# Editing a minibinder against a Hyphomicrobiales lysozyme

The surface our minibinder covered, on a lysozyme from Hyphomicrobiales, ran across helices, a short strand and several loops, mixing charged side chains with greasy patches and exposed backbone.

The target sequence, possibly one domain of the protein: MSKRAKMALAGAATAVALATGALIKPWEGQELVAYRDAIGVLTICYGETKGVTPGQRATPAQCERMLAERVQRDFYEPLRQCIAGFDLKPVSWQAAAISLSYNVGVAAVCRSTAARLAREGKYRESCEAMTAFNRAGGKVLRGLVLRRENGDATRIGERELCLEGLR

The starting binder: MKLTEVFLTETPSGKYRVSLRLEGLPEETHRGADFGYDDNLDEEEAREIFEELREELEELAKQ

Structure prediction before any mutation:
């Protein structure tokens, strides 16, 4: 049982709101002034790179709106198309899938073991299968394990939220 | 995905970001080069994570 995950579930009206508020925002961090990332790509807010200009500034409210719109359009809607009955599945599972897709891409989630298990109604197993997305270069990376599983002292993990909503 | 580089960046808020260069990463997460690994870090946290990942990269280069 996770009190913070239970509170997040109680406080969100939609899977998109739950994913953005409980998972994406805390893990992505927020920058109110456009900056160049390590390879020179202009970045603002919660990792937005589309239409970002030098010197651009945003308010926290603008960053939240940008994130919600981006997630709705480019992650939630495509996931709905590739996973039949997406909206009928547990809201915690939906939020975890959305958050995972934001990090690893929609296509990877659509063809994943987690998606197959969810199509079969095996939601607890699907929550566990999402944690397989914890590698880069053939190595399991601790920061990805934290994000996928139980999080850390201040950030809820994707599996943590996913499973709590099935209790 | 192939890990080829690890980066440490100070962001405008005075926090730090550790990021990765990953080949084969889908475009919808990043534009093909910089993958955000951890963000909103204090400098000490960021350097510790950065050094850990550099060691992992060196181990991969030996394989």
């Amino acid at each position: 049982m996770s009190k913070r995950a239970k509170m997040a579930l109680a406080g969100a009206a939609t899977a998109v709101a739950l994913a953005t508020g409980a998972l994406i925002k805390p893990w992505e961090g927020q920058e109110l002034v456009a900056y160049r990332d390590a390879i020179g790509v202009l970045t603002i807010c919660y990792g937005e790179t589309k239409g970002v200009t030098p010197g651009q500034r945003a308010t926290p409210a603008q960053c939240e709106r940008m994130l919600a719109e981006r997630v709705q359009r480019d992650f939630y809607e495509p996931l709905r198309q590739c996973i039949a009955g997406f909206d009928l599945k547990p809201v915690s599972w939906q939020a975890a899938a959305i958050s995972l897709s934001y990090n690893v891409g929609v296509a990877a989630v659509c063809r994943s073991t987690a998606a197959r298990l969810a199509r079969e109604g095996k939601y607890r197993e699907s929550c566990e299968a999402m944690t397989a997305f914890n590698r880069a270069g053939g190595k399991v990376l601790r920061g990805l394990v934290l994000r996928r599983e139980n999080g850390d002292a201040t950030r809820i993990g994707e599996r943590e939220l996913c499973l709590e909503g099935l209790r | 995905m192939k890990l080829t580089e690890v980066f440490l960046t100070e962001t405008p808020s005075g926090k730090y970001r550790v990021s990765l260069r990953l080949e084969g990463l889908p475009e919808e997460t990043h534009r093909g080069a910089d993958f955000g690994y951890d963000d909103n870090l204090d400098e000490e946290e960021a350097r510790e994570i950065f050094e850990e990942l550099r060691e992992e990269l060196e181990e991969l280069a030996k394989q």

No affinity experiment stood behind this work; every structure and outcome was a prediction. Each mutant was built on the baseline, the best design up to that point, and compared with it. All edits were to the binder.

## P26K/G36V

When we introduced P26K/G36V, we saw far looser predicted binding. Binder P26 and G36 had only grazed target V104 and N103, and the mutant could not be placed reliably. Valine may have crowded a strand position suited to glycine, though the edits were not tested separately.

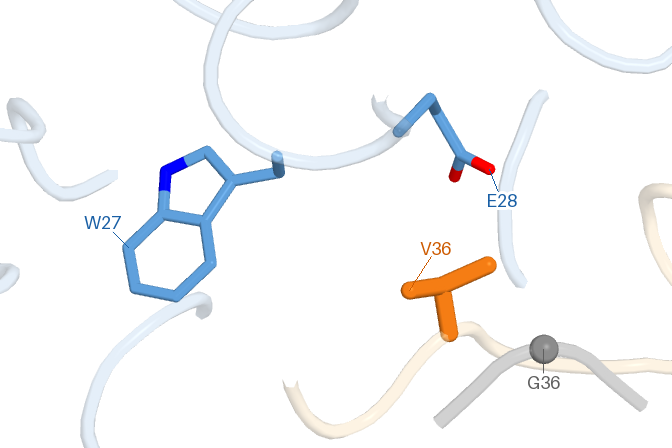
G36V near target W27 and E28, with the old side chain gray, the new one orange and target residues blue. Only one of the repeated predictions is pictured each time, with dashes for its possible hydrogen bonds; some don't hold up in repeat predictions, and the text doesn't count them.

## P12L/D34S/L60A

P12L/D34S/L60A on the binder sent predicted binding far down. P12 had rested against target E31, V33 and Y35, D34 had hydrogen-bonded to the target's A38 backbone, and helical L60 had covered target G137 and K139. With these scattered sites all altered, no dependable binding arrangement emerged.

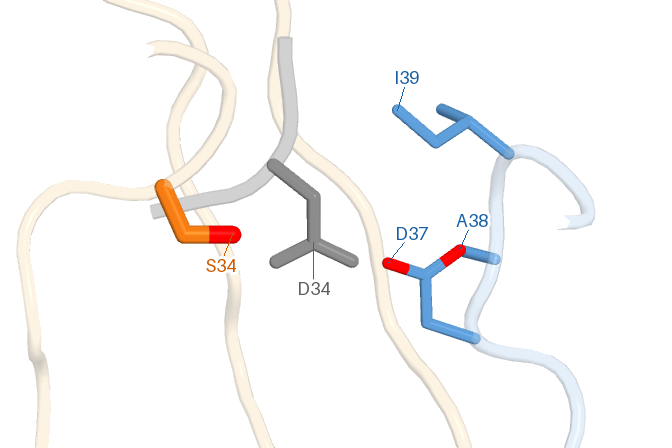
D34S beside target D37, A38 and I39.

## R31F/A33M

For R31F/A33M, the computed call was greatly weakened binding. In one binder loop, R31 had brushed target T49 while A33 leaned on target I39. The mutant's position was uncertain, and those modest contacts did not explain so large a loss.

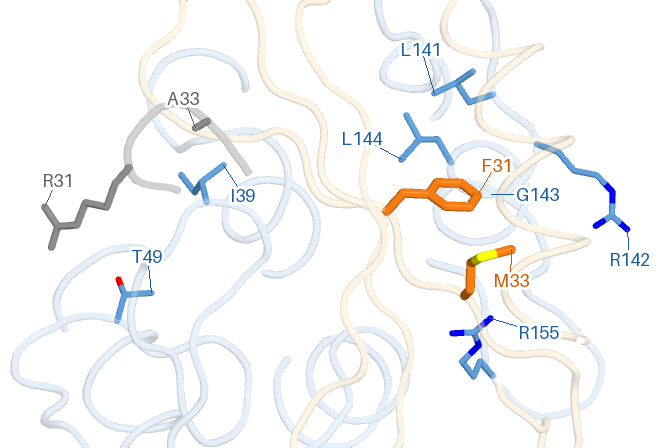
R31F/A33M laid onto the earlier pose, with target residues including I39, T49 and L144.

## R17Q/E28F/L60I

R17Q/E28F/L60I appeared detrimental to predicted binding. The binder shifted, and Q17 gained a hydrogen bond to target Y35. But F28 lost the glutamate's hydrogen bonds with target R70 and V106, and I60 let go of target G137 and K139. Those losses probably outweighed the gain.

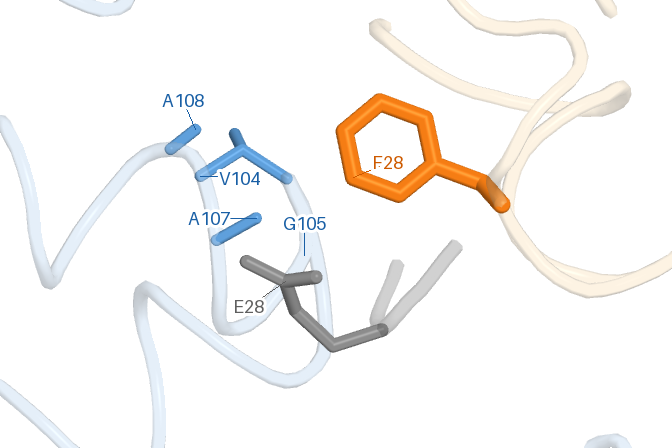
E28F near target V104, G105 and A107, with the old binder laid onto the new pose.

## L3I/L22F/F35L

With L3I/L22F/F35L, we saw looser modelled binding. L3 and L22 had scarcely reached the target loop around A136, whereas F35, on the third strand, had lain against target N103 and L144. Losing that ring was a plausible cause, but there was no trustworthy complex to check.

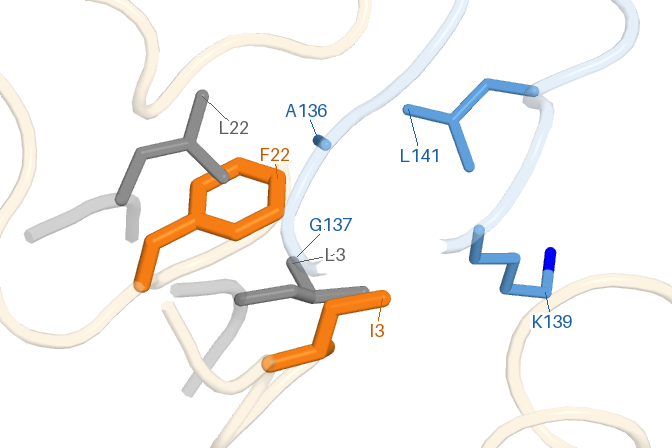
L3I/L22F by target A136, G137, K139 and L141.

## L22F/L60S/Q63D

L22F/L60S/Q63D took predicted binding down from the baseline. L22 and Q63 had been marginal at the interface, while L60 had met target G137 and K139. A small, polar serine may have been a poor substitute there, although the mutant's placement remained unresolved.

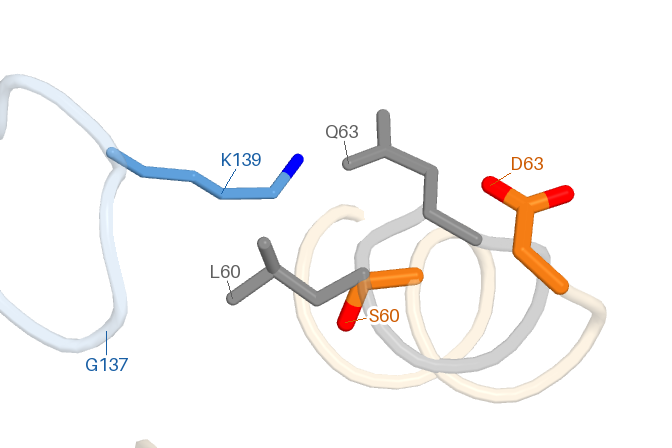
L60S/Q63D next to target G137 and K139.

## P12H/P26L/D38E

The prediction for P12H/P26L/D38E was much weaker binding. The edits removed two loop prolines, including the one against target V33 and Y35, and lengthened the acid paired with target R155. No convincing pose emerged. Proline restrains a backbone, so floppier loops may have contributed.

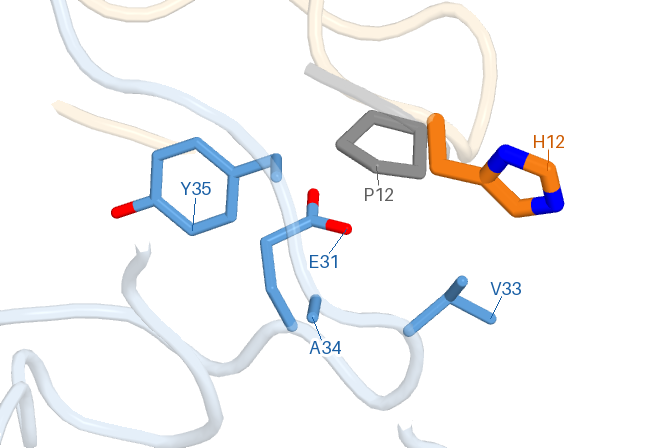
P12H against target E31, V33, A34 and Y35.

## F35W/Y37V/D39N

F35W/Y37V/D39N appeared beneficial to predicted binding. W35 kept the contacts with target N103 and L144, reached A136, and hydrogen-bonded to the N103 backbone, which a phenylalanine ring cannot do. N39 removed a negative charge beside target E28 and hydrogen-bonded with target W27 and R155. V37 held target L141 but gave up G143 and L144. The new bonds and eased repulsion plausibly paid for that, and all three edits entered the baseline.

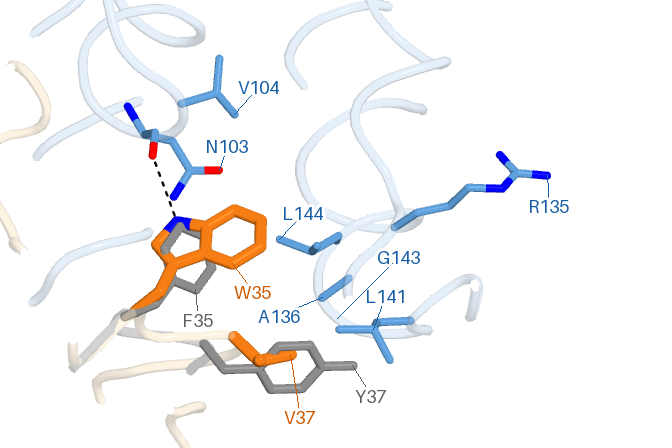
F35W/Y37V among target N103, A136, L141 and L144.

## S13R/D38Y

On introducing S13R/D38Y, we saw looser computed binding. R13 formed a salt bridge with target E31, where serine had already hydrogen-bonded. Y38 traded the salt bridge to target R155 for contact with G143, and binder N39 also lost R155. The new charge pair apparently added too little to compensate.

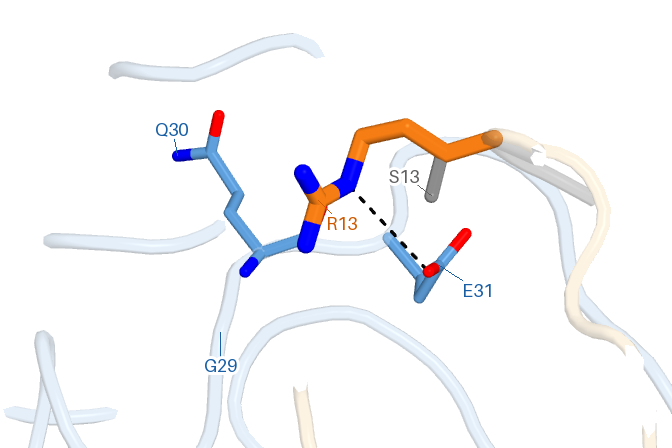
S13R alongside target G29, Q30 and E31.

## S19Y/R31N/V37T

S19Y/R31N/V37T on the binder lowered predicted binding. By now R31 had a salt bridge with target E28, whereas the short, neutral asparagine merely sat against target T49. Y19 reached target D37 and T37 retained target L141, so the missing charge pair was a reasonable suspect.

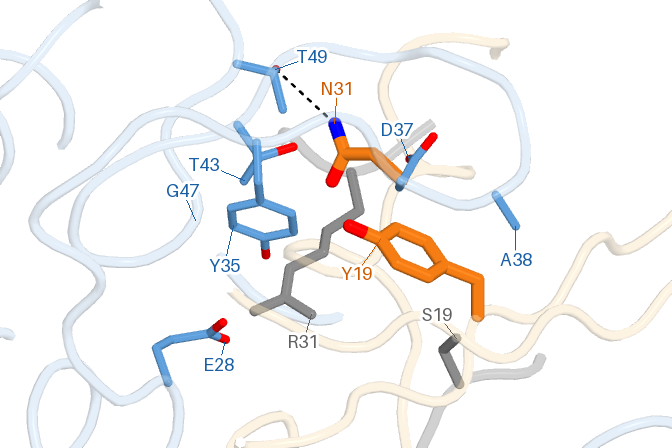
R31N/S19Y with target E28, D37 and T49.

## D34I/D38E

For D34I/D38E, the computed call was improved binding. I34 gave up a hydrogen bond to target A38, but removed an acid beside target D37 and offered target I39 a hydrophobic partner. E38 exchanged the salt bridge with target R155 for contact with G143, while binder R31 gained target Y102. Relief of repulsion seemed a likely explanation, though neither edit was isolated. Both were carried forward.

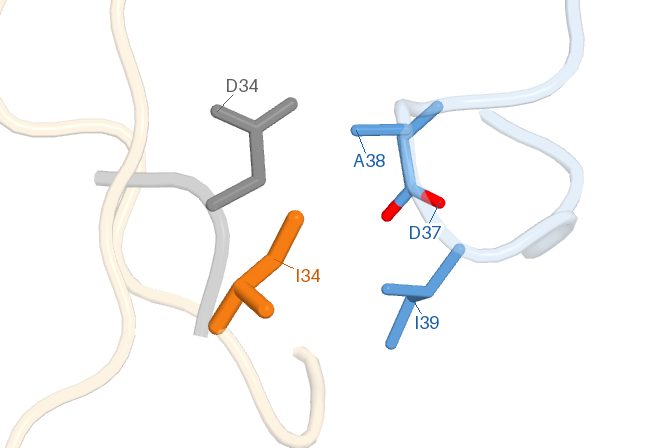
D34I facing target D37, A38 and I39.

## L3I/L20A/A33P

L3I/L20A/A33P appeared to help modelled binding. I3 settled against target A136 and G137, and P33 against target I39, where their predecessors had made only glancing contact. A20 had no lasting target partner. Binder M1 also gained target V104 and backbone hydrogen bonds with R135 and G137. A better seated terminus and a stiffer loop may both have mattered, and this mutant became the baseline.

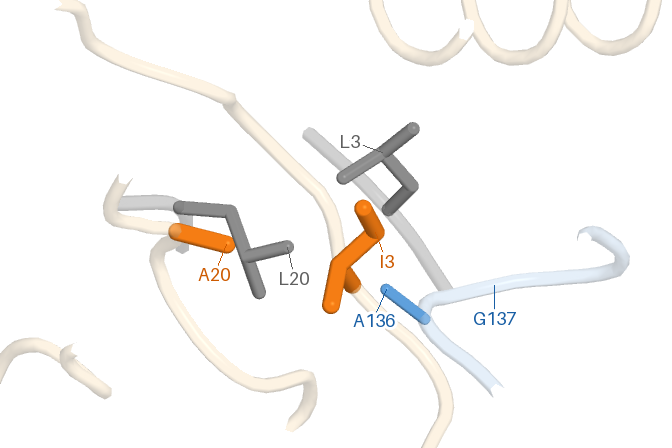
L3I/L20A near target A136 and G137.

## F7A/E38K

When we introduced F7A/E38K, predicted binding became far looser. A7 still touched target A38, but K38 put a positive charge near target R155, and binder M1 lost its backbone bonds. Repulsion probably contributed, although removing the phenylalanine could also have hurt.

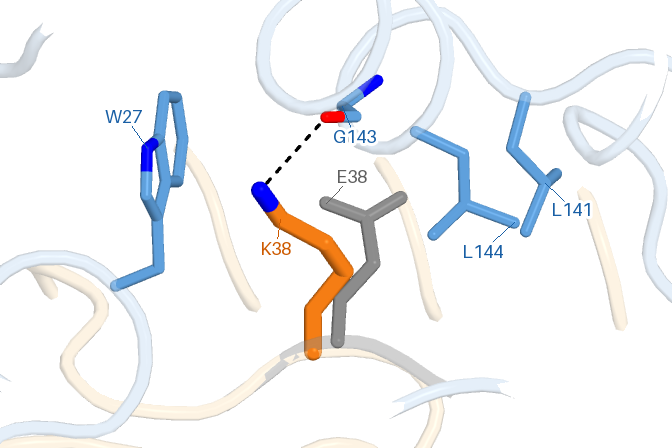
E38K with target W27, L141, G143 and L144.

## I3L/R17L/I49W

I3L/R17L/I49W drove computed binding sharply down. L3 withdrew from the target's A136 loop, and binder M1 lost its hold. On the helix, bulky W49 met target R142 and G143 instead of L141, while position 17 remained peripheral. The shapes of the isoleucines may have counted for more than greasiness alone.

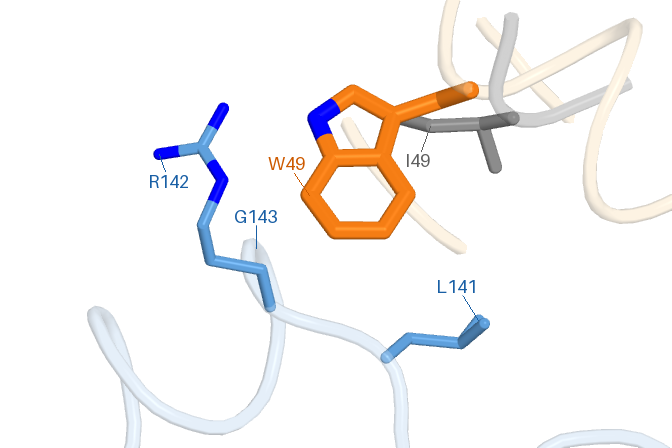
I49W beside target L141, R142 and G143.

## I34D/W35F/E38D

The prediction for I34D/W35F/E38D was greatly weakened binding. These reversions shifted the binder and restored the salt bridge to target R155. They also returned an acid to the neighborhood of target D37 and removed the hydrogen bond to the target's N103 backbone, apparently at greater cost.

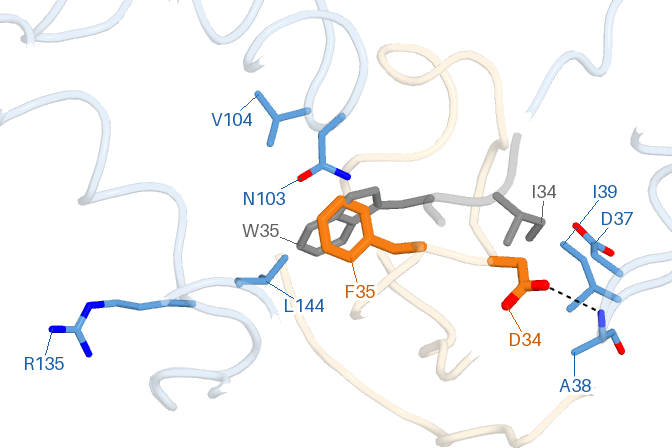
W35F/I34D with target D37, I39, N103 and L144.

## E27G/W35L

E27G/W35L appeared harmful to predicted binding. G27 lost a salt bridge with target R111 and contact with A107. L35 only skimmed target N103 and V104, lacking tryptophan's reach and hydrogen bond. Either loss could have accounted for the decline.

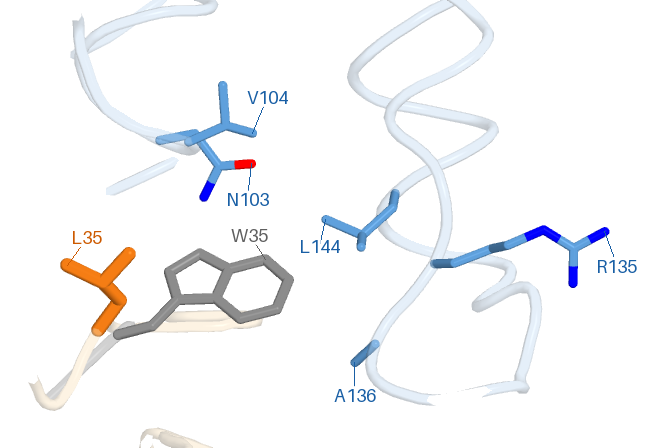
W35L among target N103, V104, A136 and L144.

## R31L/V37Y/N40K

With R31L/V37Y/N40K, we saw much looser modelled binding. R31 had become a hub, pairing with target E28, hydrogen-bonding with Y46, T49 and Y102, and lying against F75. Leucine just touched target G47. Y37 gained contact with target L141 and L144, and K40 stayed on target G29, so suspicion fell on the lost arginine.

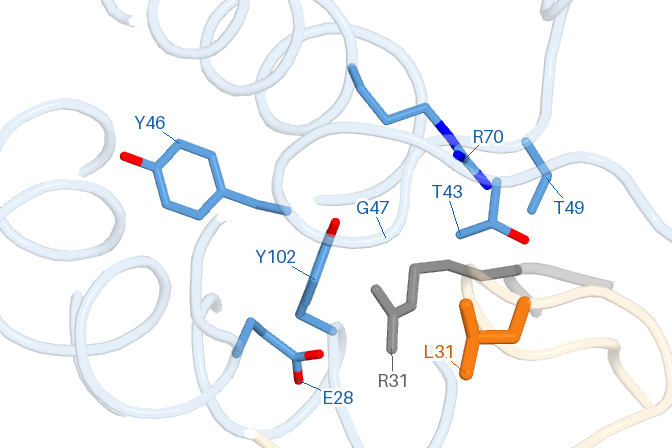
R31L near target E28, Y46, G47, T49 and Y102.

## What this target wanted from a binder

The best design was the L3I/L20A/A33P mutant, which inherited D34I/F35W/Y37V/D38E/D39N. Its interface was confidently modelled, and its predicted binding was far better than at the start.

Its sequence: MKITEVFLTETPSGKYRVSARLEGLPEETHRGPIWGVENNLDEEEAREIFEELREELEELAKQ

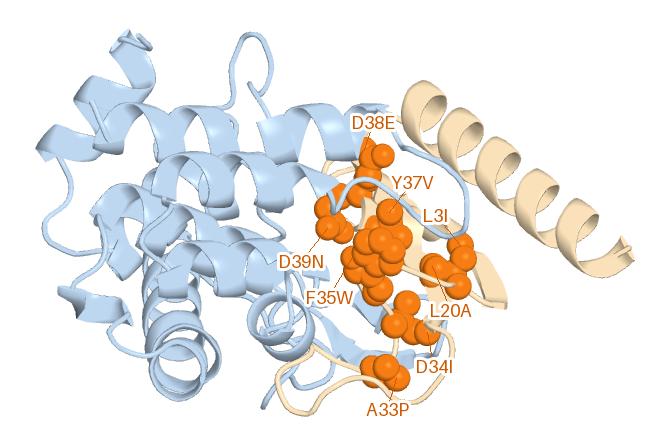
The whole final complex, with the target pale blue, the binder pale orange and side chains that differ from the start as orange spheres.

Because edits always came in groups, the lessons for single positions remained inferences. At the center, the predictions favored arginine at binder position 31, long enough to reach target E28 and nearby backbone, and tryptophan at 35, combining a broad ring with a hydrogen bond to target N103. They favored uncharged residues beside the target's acids: isoleucine at 34 near D37, and asparagine at 39 near E28.

Around that center, the favored design set binder I3 against target A136 and G137, P33 against target I39, and I49 against target L141, with the M1 backbone bonded to target R135 and G137. It preserved binder T11, P12 and S13 over the target's E31 to Y35 stretch, and an acid at 27 opposite target R111.

The predictions disfavored mutants that shortened the side chain at binder 31 or 35, replaced P12, added bulk at 36 or 49, restored the acid at 34, or put lysine at 38 near target R155. A salt bridge to R155 itself appeared dispensable.